Client: The binder covers a helical face of a Lactobacillales acylphosphatase, along with neighboring loops and strands.

The target is: MKAVKIIVKGLVQGVGFRYTTKMLADELKIKGKVVNMPDGSVYIEAQSTDEASLEQFIAGVESSPSPAGRVDEMEVSEMKPKEYSRFSVIYR

The starting binder is: MNFTKEQRKILLAFAIATVARVAAERFGRKSGGPLKYRPGKPTEEQRELFRSAFALIRRLRAQDAADQ

The two are predicted to dock like this:
Amino acid sequence: MKAVKIIVKGLVQGVGFRYTTKMLADELKIKGKVVNMPDGSVYIEAQSTDEASLEQFIAGVESSPSPAGRVDEMEVSEMKPKEYSRFSVIYR
Amino acid sequence: MNFTKEQRKILLAFAIATVARVAAERFGRKSGGPLKYRPGKPTEEQRELFRSAFALIRRLRAQDAADQ
């Protein structure tokens, strides 16, 4: 199983980004979470047993799953898998 | 627009392959190793292609679910 942390910056809050990211994750069977950060960025943890699905998810996030959004910067780093049973949108 | 079950199988395979191709263009040719992707940003064409293909996947799966 591969797991990644993703930090996206750009026009990514208030544009349906978290919601459409969850829709993308569910279609690709990605587990994890997505959360808005106080600095205006979006933080994502994503994991899958299928590396190709995880790559498709990362590419989709980079392309902005929301038509109203725009990703200006994206950082991806590996992490240890966690005990996720689903992909959740985290609200504050 | 509704597709037959056989049409949906064909279209779904095409849409999934399209998503995979766009993803492959953003990552290097290395598979099975560390996750790396090409520097820079996706082109607007790549973004629209991914979003369109993914929207089609969602529509086709919704039609499959409605037939059950």
């Amino acid at each position: 199983m591969k797991a990644v942390k993703i930090i996206v910056k750009g026009l990514v809050q208030g544009v349906g980004f978290r919601y459409t990211t969850k829709m993308l994750a569910d279609e690709l069977k990605i587990k994890g979470k997505v959360v808005n950060m106080p600095d205006g960025s979006v933080y994502i943890e994503a994991q899958s047993t299928d590396e190709a699905s995880l790559e498709q998810f990362i590419a989709g996030v980079e392309s902005s799953p929301s038509p109203a959004g725009r990703v200006d910067e994206m950082e991806v780093s590996e992490m240890k898998p966690k005990e996720y049973s689903r992909f959740s949108v985290i609200y504050r | 627009m509704n597709f037959t079950k056989e049409q949906r199988k064909i279209l779904l395979a095409f849409a999934i392959a399209t998503v995979a191709r766009v993803a492959a263009e953003r990552f290097g040719r290395k598979s099975g190793g560390p996750l790396k992707y090409r520097p820079g940003k996706p082109t607007e064409e790549q973004r629209e292609l991914f979003r369109s293909a993914f929207a089609l996947i969602r529509r086709l799966r919704a039609q499959d679910a409605a037939d059950q």

Consultant: This minibinder meets that surface with two helices and the long loop between them. All structures and outcomes here are computed, so treat them as plausible estimates rather than measurements.

Client: Round 1 is Y37->F. The binder's loop tyrosine rests on target M74 and V76 and hydrogen-bonds to the M74 backbone. Does the binder become less sticky?

Consultant: No, it is predicted to be about equally sticky. Phenylalanine loses the bond but lies against target I58, E62 and M74, so the hydroxyl seems dispensable. The start remains the running best.

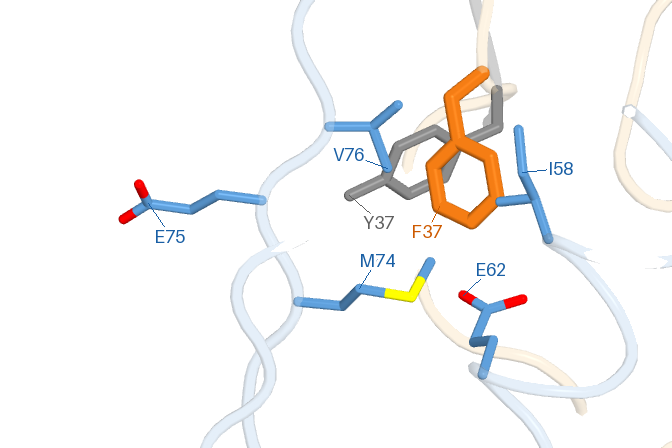
Y37->F is shown with the old side chain gray, the new one orange, and target I58, E62 and M74 blue. Only one of the repeated predictions is pictured each time, with dashes for its possible hydrogen bonds; only those that persist from model to model count as bonds in the text.

Client: Round 2 is R51->I, in the binder's second helix, where arginine hydrogen-bonds to the backbone of target S63 and S64. How would you classify the effect?

Consultant: Predicted binding is decreased, and no reliable pose emerges. Isoleucine's side chain cannot donate those bonds, which may explain it.

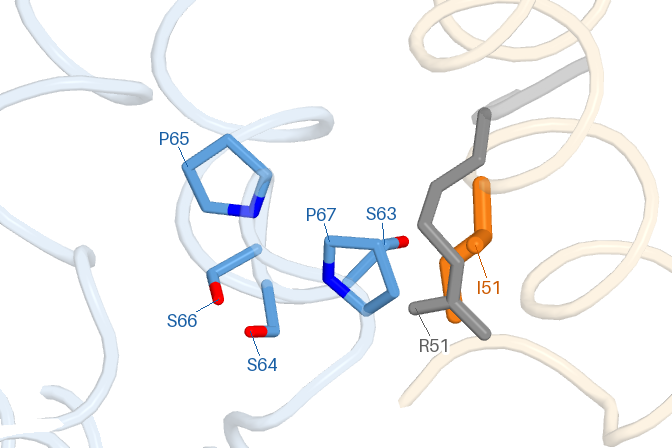
R51->I is shown beside target S63, S64 and P67.

Client: Round 3 is R47->N, a turn earlier. This arginine touches target S63 and bonds to the backbone there and at G69. What happens to binding?

Consultant: It is expected to go down. The pose is uncertain, but asparagine is probably too short to reach that target loop.

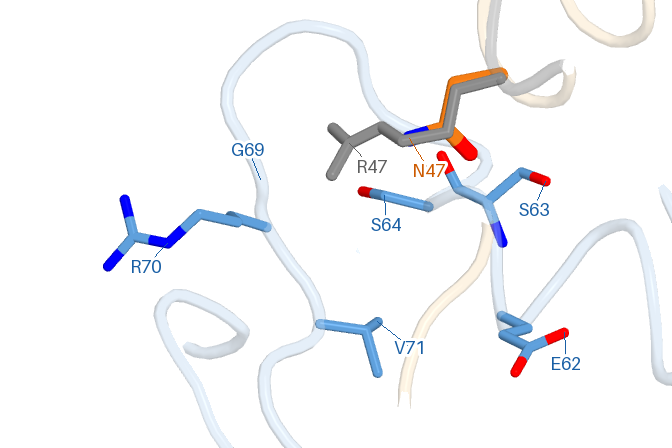
R47->N is overlaid on the earlier pose near target S63 and G69.

Client: Round 4 is F27->L, replacing a binder loop ring that lies against target E55 and I58. Is it tolerated without loss of affinity?

Consultant: No, computed affinity falls, with no dependable placement. Leucine is also hydrophobic, so the ring's shape may matter.

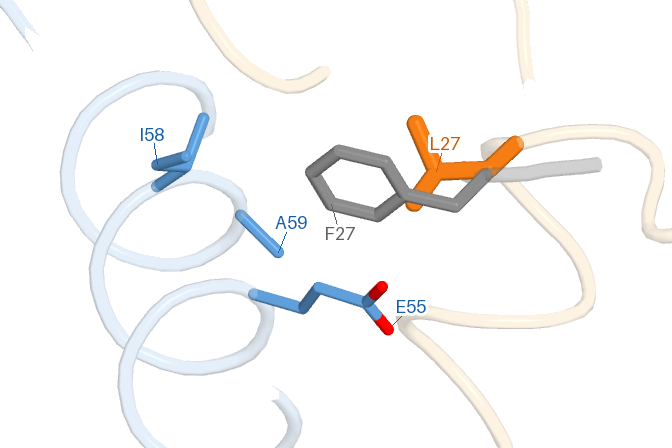
F27->L is overlaid on the earlier pose near target E55, I58 and A59.

Client: Round 5 is F27->K, at that same contact with target E55 and I58. Could it cost some grip?

Consultant: Yes, the modelled grip loosens, and the pose is unresolved. Any attraction to target E55 apparently fails to make up for the ring.

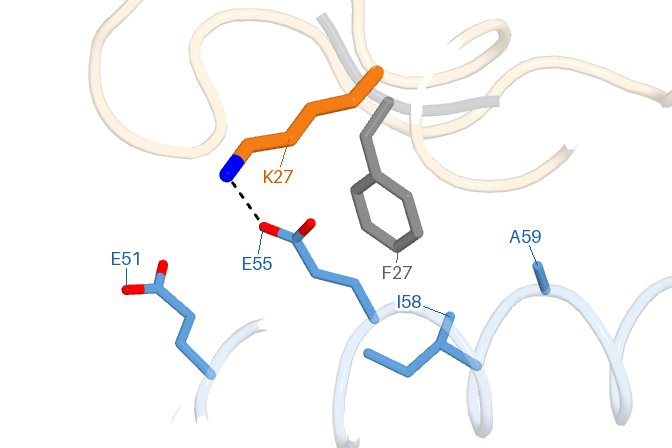
F27->K is shown near target E51, E55 and I58.

Client: Round 6 combines F27->H, L35->I and R51->Q. Binder F27 touches target E55 and I58, and binder R51 bonds to target S63 and S64. The loop leucine touches target E55 and bonds through its backbone to target E78. Is this an upgrade over the running best?

Consultant: No, it is a predicted downgrade, without a trustworthy pose. Weaker packing and glutamine's shorter reach are both plausible, but the edits cannot be separated.

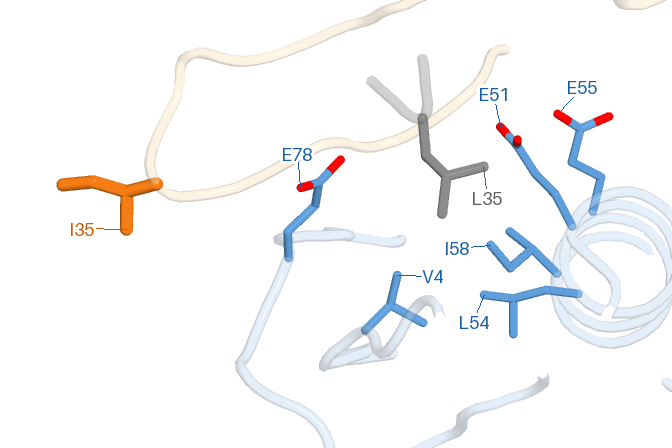
L35->I is overlaid on the earlier pose near target V4, E55 and E78.

Client: Round 7 is A23->V, where the binder's first helix meets target Q56. Is this variant less sticky?

Consultant: Yes, less sticky by prediction. Its placement is unclear, though branched valine may crowd a spot where alanine fits.

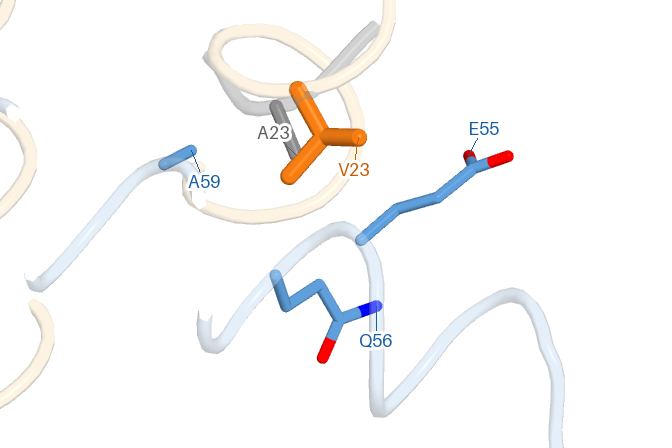
A23->V is overlaid on the earlier pose near target E55, Q56 and A59.

Client: Round 8 combines R47->A, F50->Y and R51->M. The arginines bond to the target backbone around S63, while the ring between them sits on target L24, Q56, A59 and G60. Is binding increased, decreased or unchanged?

Consultant: Decreased in the prediction, with no settled pose. Both arginines' hydrogen-bond donors disappear and a hydroxyl enters a largely nonpolar patch; any of these could contribute.

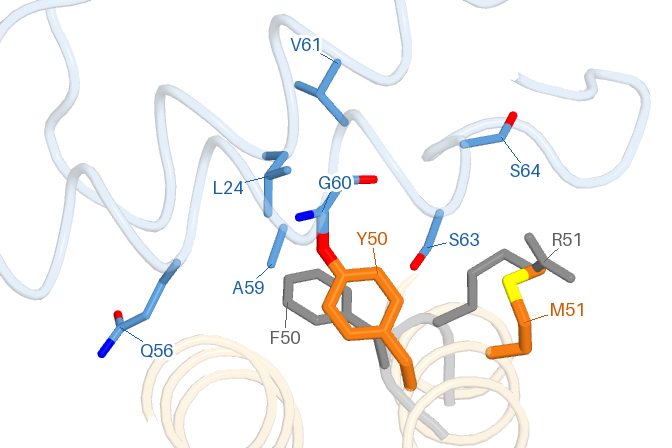
F50->Y and R51->M are shown near target L24, A59, G60 and S63.

Client: Round 9 brings F27->Y, P34->N and F54->N. Binder F27 meets target E55 and I58, the loop proline grazes target E78, and the second helix's F54 covers target M23, L24 and E27. Where does binding go?

Consultant: Predicted binding goes down, and the contacts are uncertain. Losing the hydrophobic cover of binder F54 is one possible cause among three edits.

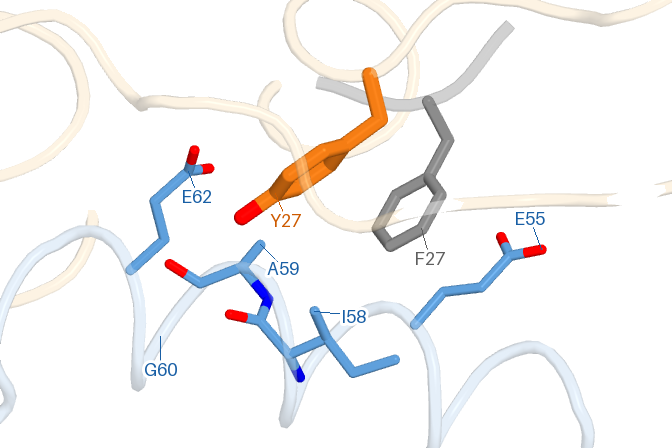
F27->Y is overlaid on the earlier pose near target E55, I58 and E62.

Client: Round 10 is R58->L, where the second helix leans on target M23 and E27. Is it tolerated?

Consultant: Yes, and predicted affinity even improves, so it joins the running best. Leucine keeps only the contact with target M23, whose nonpolar side chain probably suits it. Elsewhere, binder Y37 loses its bond to target M74.

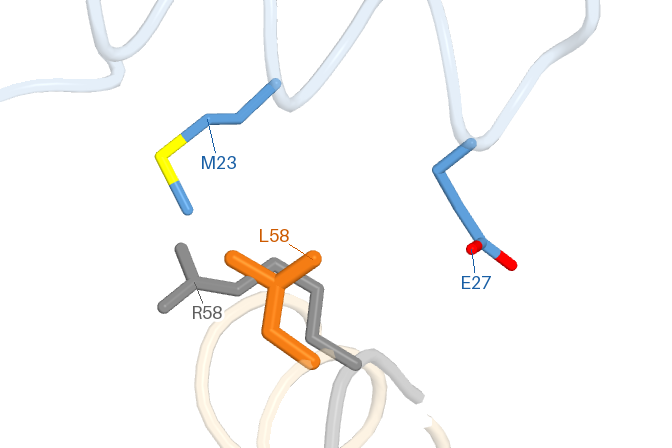
R58->L is shown beside target M23 and E27.

Client: Round 11 is S31->G, at a binder loop position with no lasting target contact. Could the grip suffer?

Consultant: No, the modelled grip stays about as before. Glycine makes no steady contact either, and the edit is not kept.

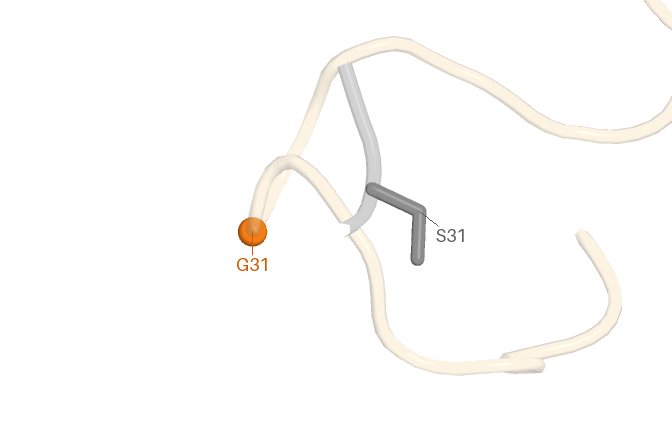
S31->G is shown with the old binder overlaid on the new pose and no target residue close enough to draw.

Client: Round 12 combines A23->Q, R47->N and L58->F, at positions touching target Q56, S63 and M23 respectively. Is that an upgrade?

Consultant: No, it is a large predicted downgrade, with no credible pose. R47->N is already unfavorable alone, and the two bulkier side chains may add crowding.

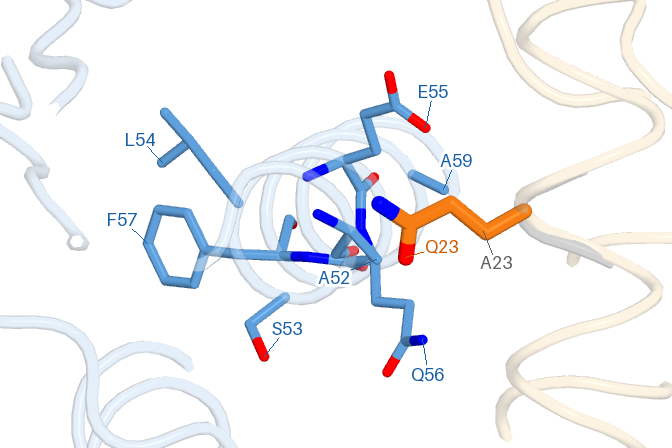
A23->Q is overlaid on the earlier pose near target E55, Q56 and A59.

Client: Round 13 is V19->I, where the first helix rests on target Q56. Does the binder lose stickiness?

Consultant: No, it is predicted to become stickier, and the edit carries forward. Isoleucine still touches target Q56, perhaps filling the space better with its extra carbon.

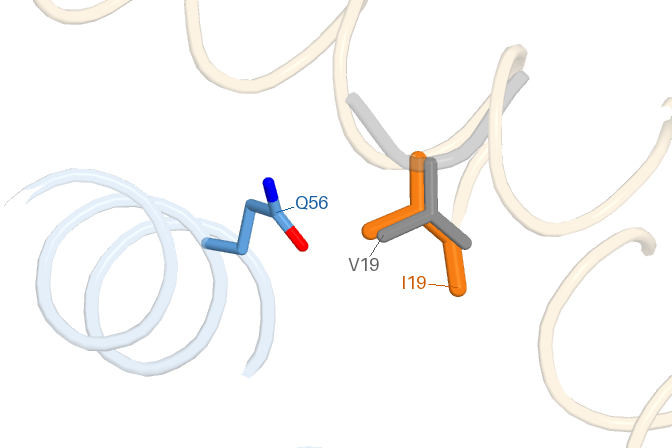
V19->I is shown beside target Q56.

Client: Round 14 is Y37->R. In the running best, the tyrosine touches target I58 and M74. How do you classify this one?

Consultant: Computed binding is increased, making this the running best. Arginine keeps both contacts and adds a salt bridge to target E62 and a hydrogen bond to the target M74 backbone, which probably explains the gain. Meanwhile, binder L35 shifts from target E55 to L54, and binder R26 loses its packing against target E62.

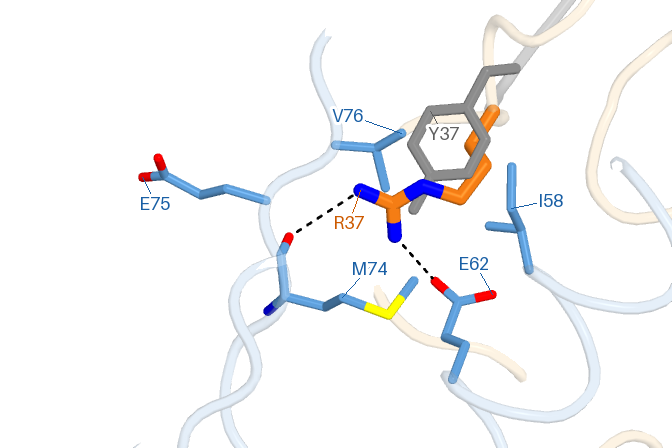
Y37->R is shown near target I58, E62 and M74.

Client: Round 15 is R51->M alone, replacing the arginine bonded to the backbone of target S63 and S64. What happens to binding?

Consultant: It is expected to drop. Methionine reaches target P67 but cannot supply those bonds, the likely cost. Binder L35 also loses contact with target K2, and binder K41 its bond to target D72.

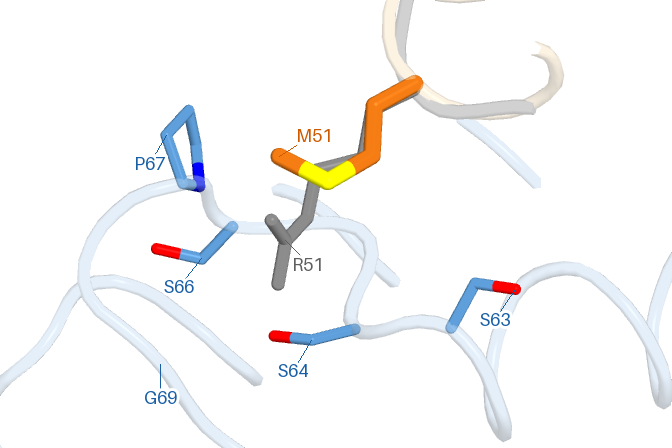
R51->M is shown near target S63, S64 and P67.

Client: Round 16 combines A23->I, P34->I and R37->E. The alanine touches target Q56, the proline skims target E51, and the arginine engages target I58, E62 and M74. Does affinity survive intact?

Consultant: No, predicted affinity falls sharply, and no pose is convincing. Glutamate may repel target E62 and isoleucine may crowd target Q56, though neither effect is isolated.

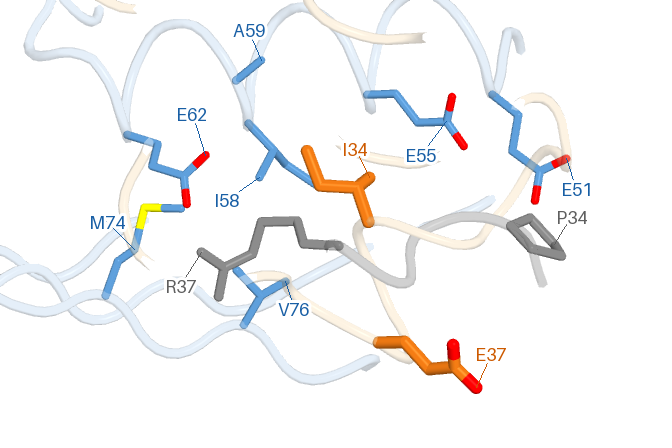
R37->E and P34->I are overlaid on the earlier pose near target E51, E62 and M74.

Client: Round 17 is K41->H. This loop lysine lies against target D72 and bonds to its backbone. Could that loosen the grip?

Consultant: No, the predicted grip is about the same. Histidine only brushes target D72, suggesting that the bond adds little. The running best keeps lysine.

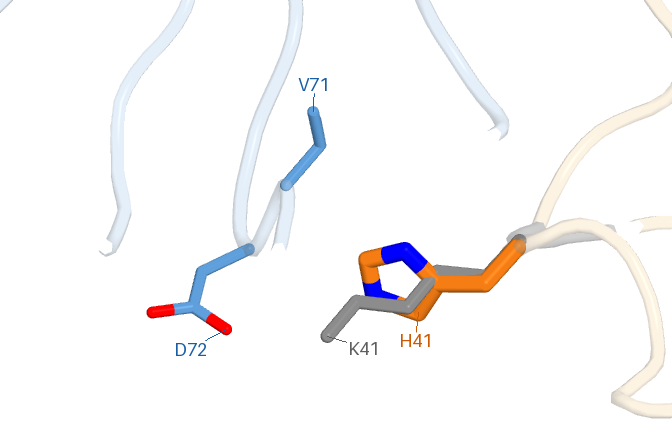
K41->H is shown beside target V71 and D72.

Client: Round 18 is R51->V, again at the arginine bonded to target S63 and S64. Is it an upgrade?

Consultant: No, it is a computed downgrade. Valine scarcely reaches target S63, S64 and P67. Like isoleucine and methionine, it probably suffers from lacking arginine's hydrogen bonds, although binder L35 regains contact with target E55.

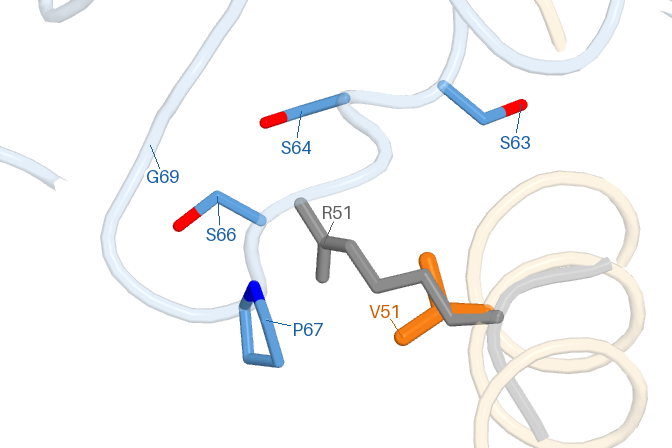
R51->V is shown near target S63, S64 and P67.

Client: Round 19 combines K5->R, I16->Q and R37->P. The first two positions, in the first helix, have no steady target contact. The loop arginine touches target I58, pairs with E62, and both touches and bonds to M74. Does the binder become less sticky?

Consultant: No, it is predicted to be stickier, and all three edits are kept. Binder R5 makes no steady contact, while binder Q16 hydrogen-bonds to target E27. Proline gives up arginine's polar bonds but sits against target I58, E62 and M74, and binder L35 and K36 gain contacts with target V4 and V76 respectively. The new bond or a stiffer, better seated loop could be responsible, but no single edit can take the credit.

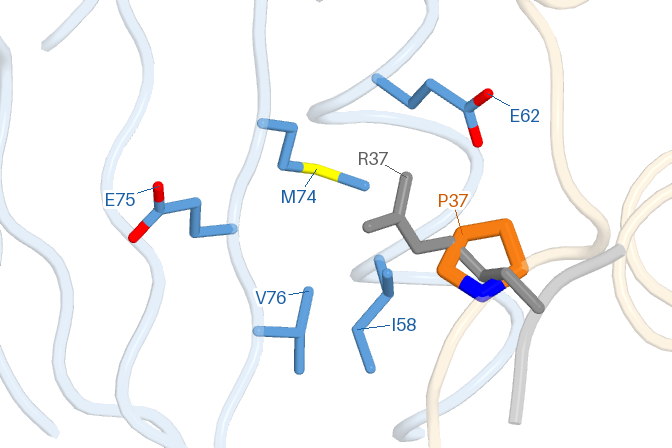
R37->P is shown near target I58, E62, M74 and V76.

Client: Which design is best overall?

Consultant: The one carrying K5->R, I16->Q, V19->I, Y37->P and R58->L, which is predicted to bind far better than the start, with a confidently modelled interface.

Its sequence is: MNFTREQRKILLAFAQATIARVAAERFGRKSGGPLKPRPGKPTEEQRELFRSAFALILRLRAQDAADQ

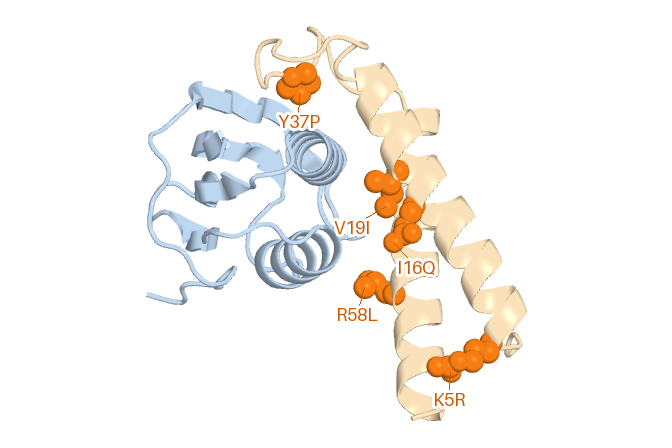
The whole complex is shown with the target pale blue, the binder pale orange, and side chains that differ from the start as orange spheres.

Client: What does this target want from a binder?

Consultant: The predictions favor nonpolar cover on its helices: binder F27 on target E55 and I58, binder F50 on target L24, A59 and G60, and binder F54 and L58 around target M23. The support for binder F50 and F54 comes only from contacts and combined edits. Beside target Q56, the binder does best with isoleucine at 19 and a small alanine at 23.

Around that core, they favor binder arginines at 47 and 51, facing the target backbone near S63, and polar partners for the acids: binder R26 for target E62, and binder Q16 and R61 for target E27. Binder position 37 should cover target I58 and M74, with arginine or, alongside its companion edits, proline. Binder positions 31 and 41 look more forgiving.

On the binder, the predictions argue against enlarging A23, replacing F27, trading R47 or R51 for shorter or nonpolar side chains and, more tentatively, placing an acid at 37.